# Redesigning an antibody Fv against a DUF1659 protein

The target is a DUF1659 domain-containing protein from *Phascolarctobacterium*, possibly just one domain of it. Its binding site spans largely polar strands, a helical surface rich in alanine and leucine, and nearby loops.

Target sequence: MTINQQLIKRSLVINVEDGVNADGSTRTKSRTYSEIKEDSQVDKLFEAGNALAGLMANNMVNIMLNDRSELVEE

Starting Fv: VH: QVQLVQSGAEVKKPGASVKVSCKASGYTFTDYDMHWVRQAPGQGLEWMGRIWPSNGETKYAPRLQDRVTMTRDTSTSTVYMELSSLRSEDTAVYYCAREDEEDGVLLYWGQGTTVTVSS VL: DVVMTQSPLSLPVTLGQPASISCKSSQSLLLKDVINLLNWFQQRPGQSPRRLIYEVSNRDSGVPDRFSGSGSGTDFTLKISRVEAEDVGVYYCMQNIQLPFTFGQGTRLEIK

Computed backbone of the complex, before any changes:
């Protein structure tokens, strides 16, 4: 029995600094890009994330992937 | 529901300045960039710049950066665009437009403010 | 700046017939082989612009499914499968891959 993981949706999430919370911690905001090409390589995703962060006013915190996958039996 | 309500029409002479307001409601004002786009009579659309309301950061179109200033007042949820040293070619409808969270920009648009520059 | 070129600039169409608008960019809108950043706007007579489509093919809420977008890289197309009277107006493509954001010159759709 072989169980495969099949990617069905990929989003690129850019998190940036957006001031401070009342407790002194860093407040963040995000922008999500949902129409990522399915076979995108992670190094290209990181480069794209940095390019997109350059369009934003705030300092970048991180770049994340939000992947949804289906587990399927062969 | 998101609403963007702009100030009324303006008539100006060459060399003057104009300041257009855009009052936002129906969302958290500081969460989204506000953009300004203008449209000369019978012409297409020109992006002028954007402001990030939470910190006041701006980026302007290079052709306008020496004459345009965008500010905001978070207490009134209002963005302002000021264009100085007006010329007749600045006659246009000026729109504010808010970005969306889904990568698109310019999802919600104000009603437009007509600025007429005439001698 | 990225130059956006639309064709045709004037598009008379018979009601119920399809319409197609081309948008070409002076450089690729496919960011790092990952995502195309091209949008379509409609401006009806006397109204503010309205976004129809973002990221090439995603329709905004309330946009009829007779509108569709396609393309990649430098060549993009907006299609209306069956033109209705309320579709009269000017259509603009816009790139948001880099600042300044730039629009095509517009395509005026008219019913003949």
């Amino acid at each position: 029995m072989t169980i495969n993981q099949q990617l069905i949706k990929r989003s690129l999430v850019i998190n940036v600094e957006d001031g401070v919370n009342a407790d002194g911690s860093t407040r963040t905001k995000s922008r999500t890009y949902s129409e990522i090409k399915e076979d995108s390589q992670v190094d290209k995703l990181f480069e794209a994330g940095n390019a997109l962060a350059g369009l934003m006013a705030n300092n970048m915190v991180n770049i994340m992937l939000n992947d949804r996958s289906e587990l399927v039996e062969e | 529901q998101v609403q963007l309500v702009q100030s009324g029409a303006e008539v100006k002479k060459p060399g003057a300045s104009v300041k257009v307001s855009c009052k936002a409601s129906g969302y958290t004002f500081t969460d989204y960039d506000m953009h300004w786009v203008r449209q000369a009579p019978g012409q297409g659309l020109e992006w002028m710049g954007r402001i990030w309301p939470s910190n006041g950061e701006t980026k302007y179109a290079p052709r306008l950066q020496d004459r345009v200033t965008m500010t905001r007042d978070t207490s009134t949820s209002t963005v302002y665009m000021e264009l100085s040293s007006l010329r007749s070619e600045d006659t246009a409808v000026y729109y504010c437009a808010r970005e969306d969270e889904e990568d698109g920009v310019l999802l919600y648009w104000g009603q437009g403010t007509t600025v007429t520059v005439s001698s | 700046d990225v130059v956006m070129t639309q064709s045709p600039l004037s598009l008379p169409v018979t009601l119920g017939q399809p319409a197609s608008i081309s948008c070409k960019s002076s450089q690729s809108l496919l960011l790092k082989d990952v995502i195309n950043l091209l949008n379509w706007f409609q401006q009806r007579p006397g109204q503010s612009p309205r976004r129809l489509i973002y990221e090439v093919s995603n329709r905004d809420s309330g946009v009829p499914d007779r509108f569709s977008g396609s393309g990649s890289g430098t060549d993009f197309t907006l299609k209306i499968s069956r033109v209705e009277a309320e579709d009269v107006g000017v259509y603009y493509c816009m790139q948001n891959i880099q600042l300044p954001f730039t629009f095509g010159q517009g395509t005026r759709l008219e019913i003949k």

All structures and binding outcomes here come from computational prediction, not measurement. Antibody residues are marked HC (heavy chain) or LC (light chain), and unmarked residues belong to the target. Numbering is sequential along each chain. Each design modifies the best one so far, called the parent sequence.

## 1. HC Trp52→Leu + HC Pro53→Thr

In CDR-H2, HC Trp52 hydrogen-bonds to Asp18 and Asn58 and rests against Lys29 and Ala57. HC Pro53 makes no stable contact. Under these substitutions, predicted affinity moves upward, and the design becomes the parent sequence.

HC Leu52 only grazes Met56 and Asn58, and HC Thr53 stays off the target. However, the HC Thr30 backbone gains a hydrogen bond to Arg27, and HC Asp31 no longer sits near the like-charged Asp18. The benefit may come from this resettling of CDR-H1.

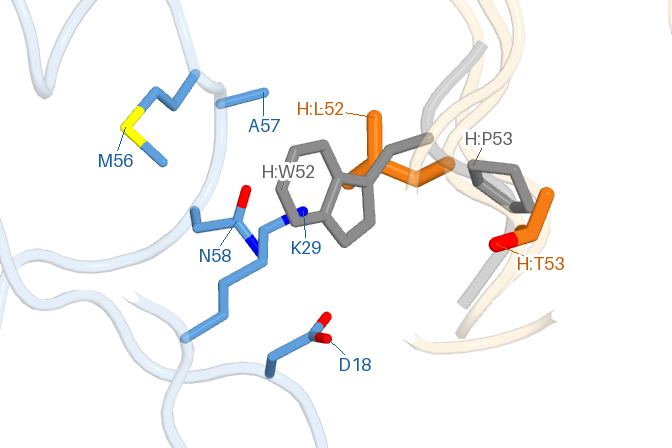
HC Trp52→Leu + HC Pro53→Thr near Asp18, Met56 and Asn58, with old side chains gray, new ones orange and target residues blue. Throughout, dashed lines are the polar contacts of just the one model drawn; a bond that most other predictions lack is treated as absent in the text.

## 2. HC Asp103→Met + LC Glu55→Asn

HC Asp103 in CDR-H3 lies against Tyr33. LC Glu55 in CDR-L2 contacts Tyr33 and Glu35 and hydrogen-bonds to the backbone of Ser34 and Glu35. For binding to the target, the pair is predicted to be detrimental, so it is dropped.

HC Met103 adds contact with Arg31 and a backbone bond to Thr32, but LC Asn55 merely brushes Ser34. Losing the glutamate's bonds may outweigh the gains.

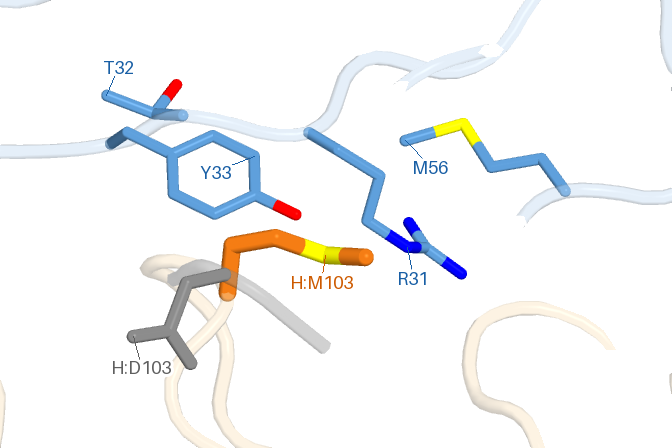
HC Asp103→Met beside Arg31, Thr32 and Tyr33.

## 3. HC Asp103→Gly + LC Asn58→Ser

HC Asp103 still touches Tyr33, while LC Asn58 in CDR-L2 hydrogen-bonds to Glu35. The computed effect on binding is favorable, and both substitutions carry forward.

HC Gly103 trades the Tyr33 contact for a backbone-to-backbone bond with Thr32, and neighboring HC Glu102 now reaches Thr32 and Ser34. LC Ser58 keeps the Glu35 bond. Glycine's flexibility plausibly lets the loop settle along the strand, though the serine may also contribute.

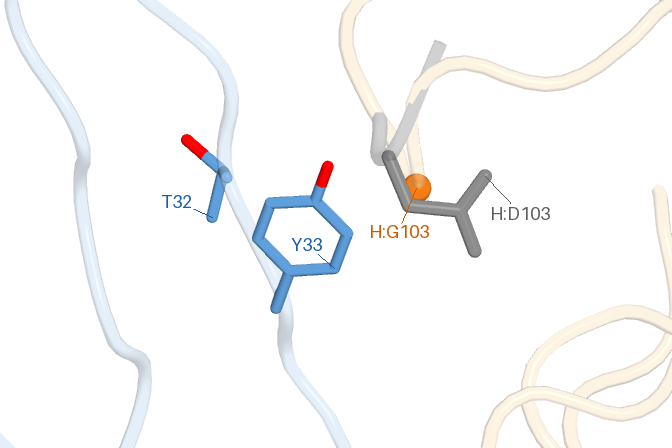
HC Asp103→Gly beside Thr32 and Tyr33.

## 4. HC Glu99→Asp + LC Glu55→Gln

HC Glu99 in CDR-H3 forms salt bridges with Lys29 and Arg31, and LC Glu55 holds the backbone of Ser34 and Glu35. Relative to the parent sequence, these substitutions are expected to weaken binding and are not kept.

HC Asp99 loses both bridges, probably because it is one carbon shorter. Uncharged LC Gln55 retains the Ser34 bond but releases Glu35. Even conservative changes can disrupt polar contacts.

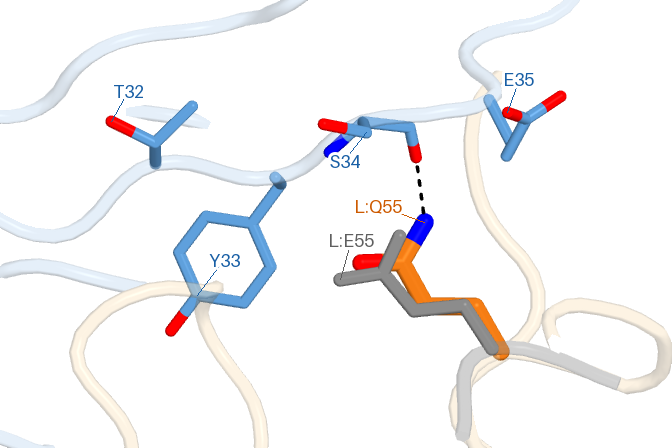
LC Glu55→Gln near Tyr33, Ser34 and Glu35.

## 5. HC Leu52→His + LC Ile35→Leu

HC Leu52 lightly touches Met56 and Asn58, while LC Ile35 in CDR-L1 nestles against Tyr33, Glu35 and Ile36. With this pair, modelled affinity rises, giving a new parent sequence.

HC His52 hydrogen-bonds to Asn58 and the Met56 backbone. LC Leu35 keeps the same partners, and LC Leu99 gains contact with Leu55. Histidine may suit this spot by offering polar bonds without tryptophan's bulk, although its effect is not isolated.

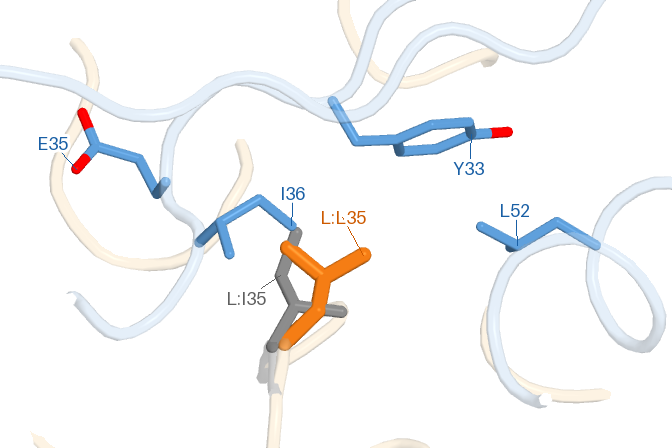
LC Ile35→Leu among Tyr33, Glu35, Ile36 and Leu52.

## 6. LC Leu31→Glu + LC Leu35→Val

In CDR-L1, LC Leu31 covers helical Ala48, Ala51 and Leu52, and LC Leu35 meets Tyr33, Glu35 and Ile36. For predicted binding, the pair is strongly detrimental and is discarded.

LC Glu31 touches the same nonpolar patch, where its charge probably loses water without finding a partner. The smaller LC Val35 reaches only Ile36.

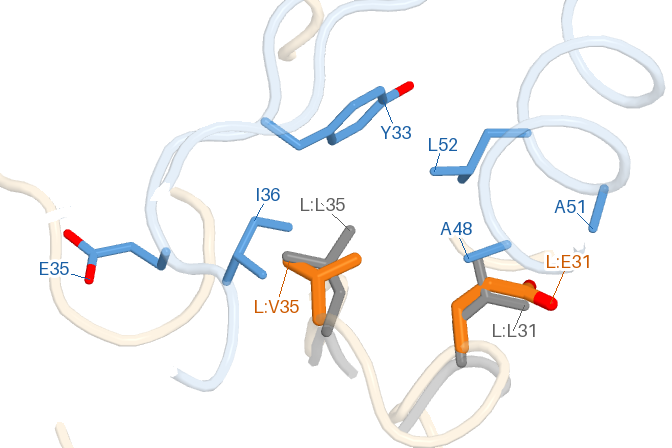
LC Leu31→Glu + LC Leu35→Val near Tyr33, Ile36, Ala48, Ala51 and Leu52.

## 7. HC Glu102→Asp + LC Lys32→Ser

HC Glu102 contacts Thr32 and hydrogen-bonds to Ser34. LC Lys32 in CDR-L1 leans on Glu47 and Ala48. The modelled effect on binding is roughly neutral, and the parent sequence stands.

HC Asp102 loses the Ser34 bond and only skims Thr32, while LC Ser32 keeps both partners. Neither that bond nor the lysine's charge appears essential.

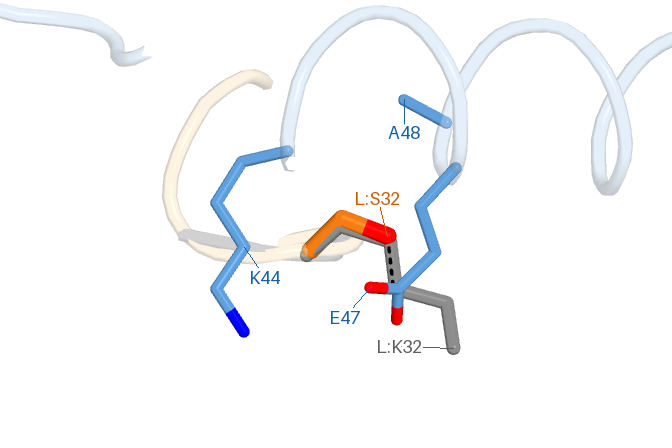
LC Lys32→Ser near Lys44, Glu47 and Ala48.

## 8. HC Gly103→Ala + LC Glu55→Ala

HC Gly103 pairs with the Thr32 backbone, and LC Glu55 bonds to the backbone of Ser34 and Glu35. This design is predicted to bind less well than the parent sequence and is set aside.

HC Ala103 preserves its bond and adds contact with Tyr33. LC Ala55 still touches Glu35 but loses both hydrogen bonds, the likelier source of the decline.

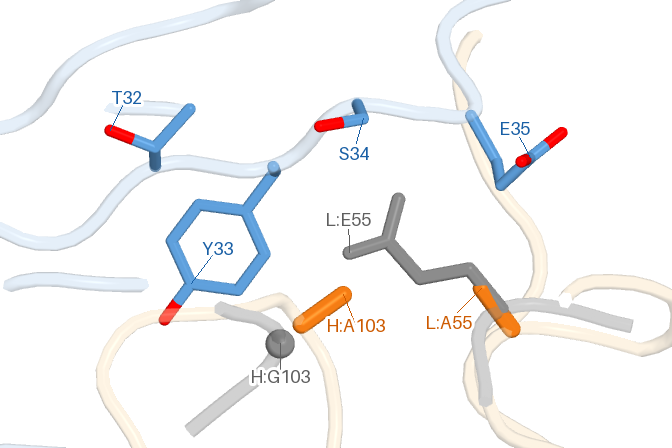
HC Gly103→Ala + LC Glu55→Ala along Thr32 through Glu35.

## 9. HC Gly104→Arg + LC Glu55→Asn

HC Gly104 in CDR-H3 has no lasting target contact, whereas LC Glu55 engages Tyr33 through Glu35. Under these substitutions, computed affinity falls sharply, and neither is retained.

HC Arg104 and HC Glu102 bond to the Thr32 backbone, but HC Glu101 and HC Gly103 lose their bonds to it. LC Asn55 holds only Glu35. The bulky arginine may rearrange CDR-H3, compounding the loss of the glutamate.

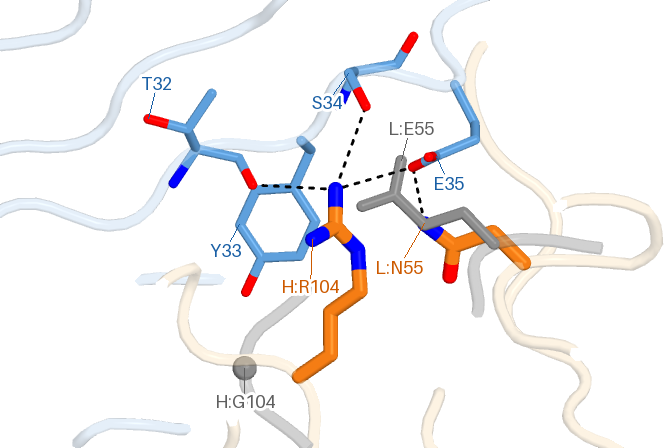
HC Gly104→Arg + LC Glu55→Asn along Thr32 through Glu35.

## 10. HC Ser54→Asp + HC Gly104→His

HC Ser54 in CDR-H2 hydrogen-bonds to Asp18, and HC Gly104 has no regular target partner. For binding, the pair is modelled as highly detrimental, so the parent sequence remains.

HC Asp54 replaces that bond with a negative charge near Asp18. HC Thr30 loses its bonds to Arg27, and HC Asp33 its salt bridge to Lys29. HC His104 reaches Thr32 and Tyr33, but charge repulsion, perhaps with the loss of glycine, likely dominates.

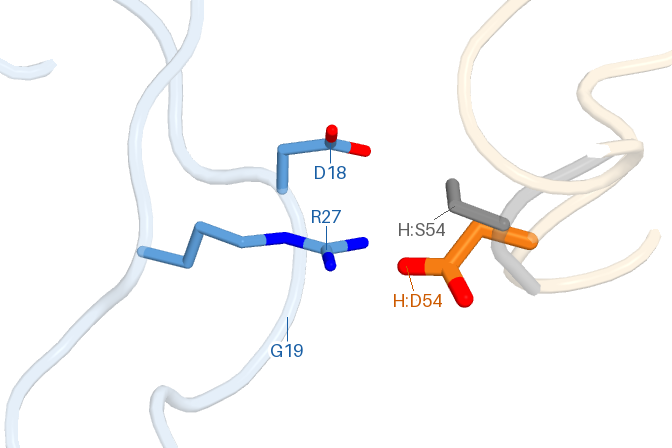
HC Ser54→Asp near Asp18, Gly19 and Arg27.

## 11. HC Glu101→Thr + LC Leu37→Lys

HC Glu101 in CDR-H3 shares a backbone bond with Thr32, and LC Leu37 in CDR-L1 rests on Tyr33. The predicted effect on binding is unfavorable, and the pair is dropped.

HC Thr101 keeps its bond and adds contact with Arg31. LC Lys37 only grazes Tyr33 and Leu52, suggesting that a charged side chain fits poorly beside these hydrophobic residues.

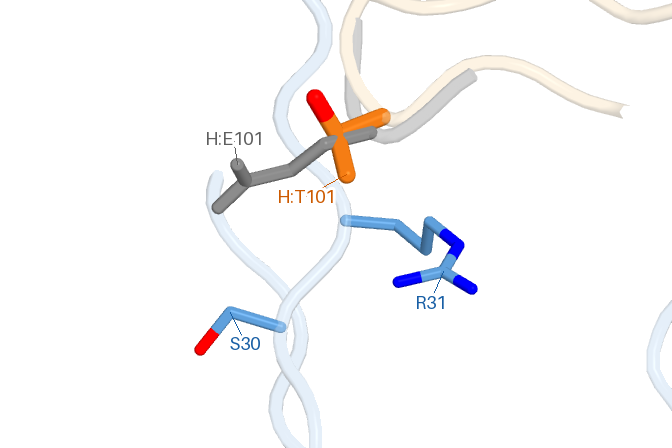
HC Glu101→Thr beside Ser30 and Arg31.

## 12. HC Gly103→His + LC Ser58→Asn

HC Gly103 pairs backbones with Thr32, and LC Ser58 hydrogen-bonds to Glu35. Compared with the parent sequence, this design is expected to bind far more weakly and is discarded.

LC Asn58, the starting residue, maintains the Glu35 contacts. HC His103 still bonds to Thr32, but the backbone pairing through HC positions 101 and 103 disappears. Histidine probably distorts the loop's fit.

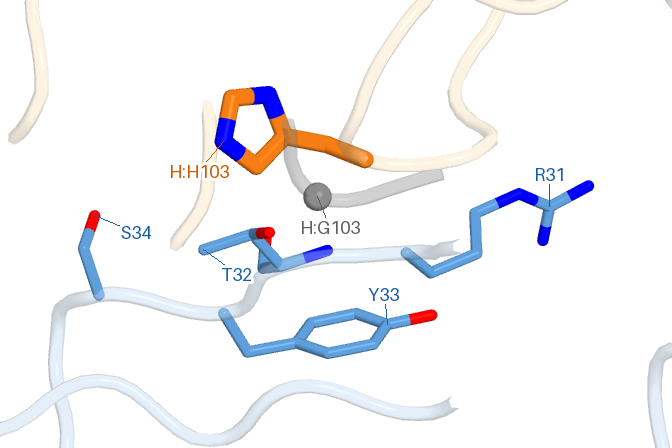
HC Gly103→His along Arg31 through Ser34.

## 13. LC Leu30→Gly + LC Ile97→Val

LC Leu30 in CDR-L1 brushes Lys37, and LC Ile97 in CDR-L3 brushes Leu55. With these substitutions, predicted affinity moves downward, leaving the parent sequence unchanged.

LC Gly30 loses its faint contact, LC Val97 keeps its own, and LC Ser58 no longer rests against Glu35. These small differences do not clearly explain the result. The original side chains may support loop shape.

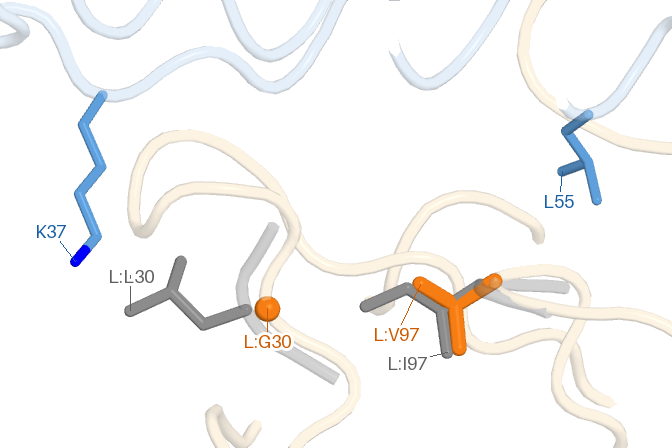
LC Leu30→Gly + LC Ile97→Val with Lys37 and Leu55.

## 14. LC Leu30→Pro + LC Leu35→Phe

LC Leu30 just reaches Lys37, while LC Leu35 fits against Tyr33, Glu35 and Ile36. For computed binding, the pair is severely detrimental and is not kept.

The complex cannot be modelled reliably, so the new contacts are unknown. Proline might distort CDR-L1, or phenylalanine might be too large.

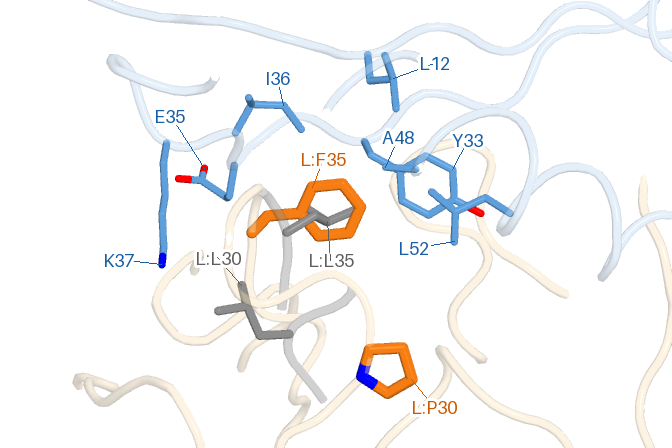
LC Leu30→Pro + LC Leu35→Phe with Tyr33, Glu35, Ile36 and Lys37.

## 15. HC Glu102→Thr + LC Phe101→Leu

HC Glu102 engages Thr32 and Ser34, and LC Phe101 in CDR-L3 contacts Leu55. The predicted effect on binding is about neutral, and the parent sequence stays.

HC Thr102 only skims Arg31 and Thr32, and LC Leu101 makes no stable contact. Both original side chains therefore seem to contribute little.

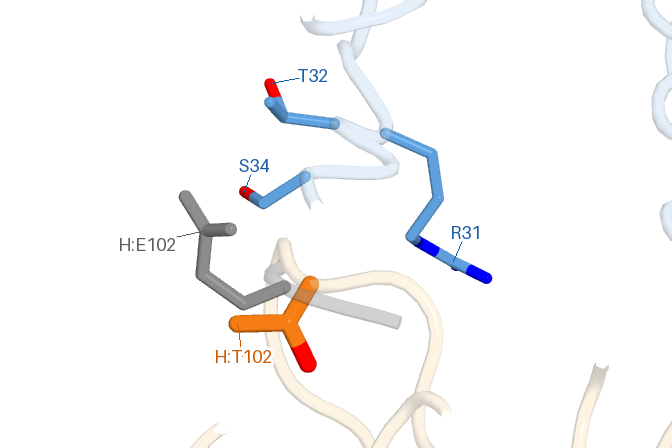
HC Glu102→Thr near Arg31, Thr32 and Ser34.

## The best design and what the target favors

Design 5 is the best overall, with far better predicted binding than the start. It carries HC Trp52→His + HC Pro53→Thr + HC Asp103→Gly + LC Ile35→Leu + LC Asn58→Ser.

Final Fv: VH: QVQLVQSGAEVKKPGASVKVSCKASGYTFTDYDMHWVRQAPGQGLEWMGRIHTSNGETKYAPRLQDRVTMTRDTSTSTVYMELSSLRSEDTAVYYCAREDEEGGVLLYWGQGTTVTVSS VL: DVVMTQSPLSLPVTLGQPASISCKSSQSLLLKDVLNLLNWFQQRPGQSPRRLIYEVSSRDSGVPDRFSGSGSGTDFTLKISRVEAEDVGVYYCMQNIQLPFTFGQGTRLEIK

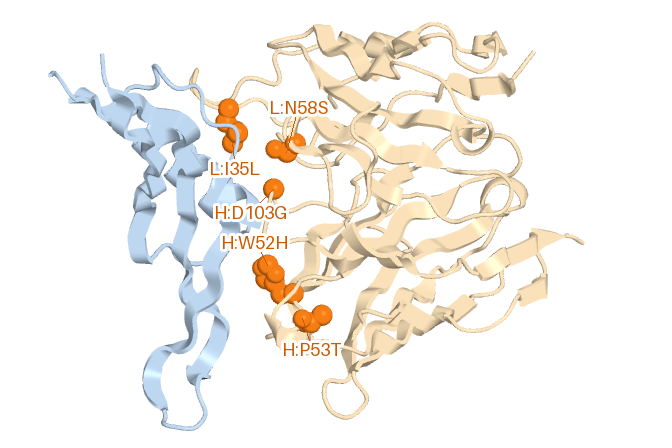
The final complex, with the target pale blue, the Fv pale orange and side chains that differ from the start as orange spheres.

Because substitutions come in pairs, preferences at single positions are inferences. Along the strand, the predictions favor a CDR-H3 that pairs its backbone with Thr32, with glycine at HC 103 and HC 104, and the long HC Glu99 to reach Arg31. They also favor LC Glu55 against the backbone of Ser34 and Glu35, the compact polar ring of HC His52 near Met56 and Asn58, and the neutral hydroxyl of HC Ser54 beside Asp18.

Against the helix and Tyr33, the predictions favor leucines at LC 31, LC 35 and LC 37, with LC Leu30 as possible support. HC 102, LC 32 and LC 101 appear more tolerant. The predictions argue against placing charge on the hydrophobic patch, putting an acid beside Asp18, replacing LC Glu55, or crowding the CDR-H3 glycine positions with bulky side chains.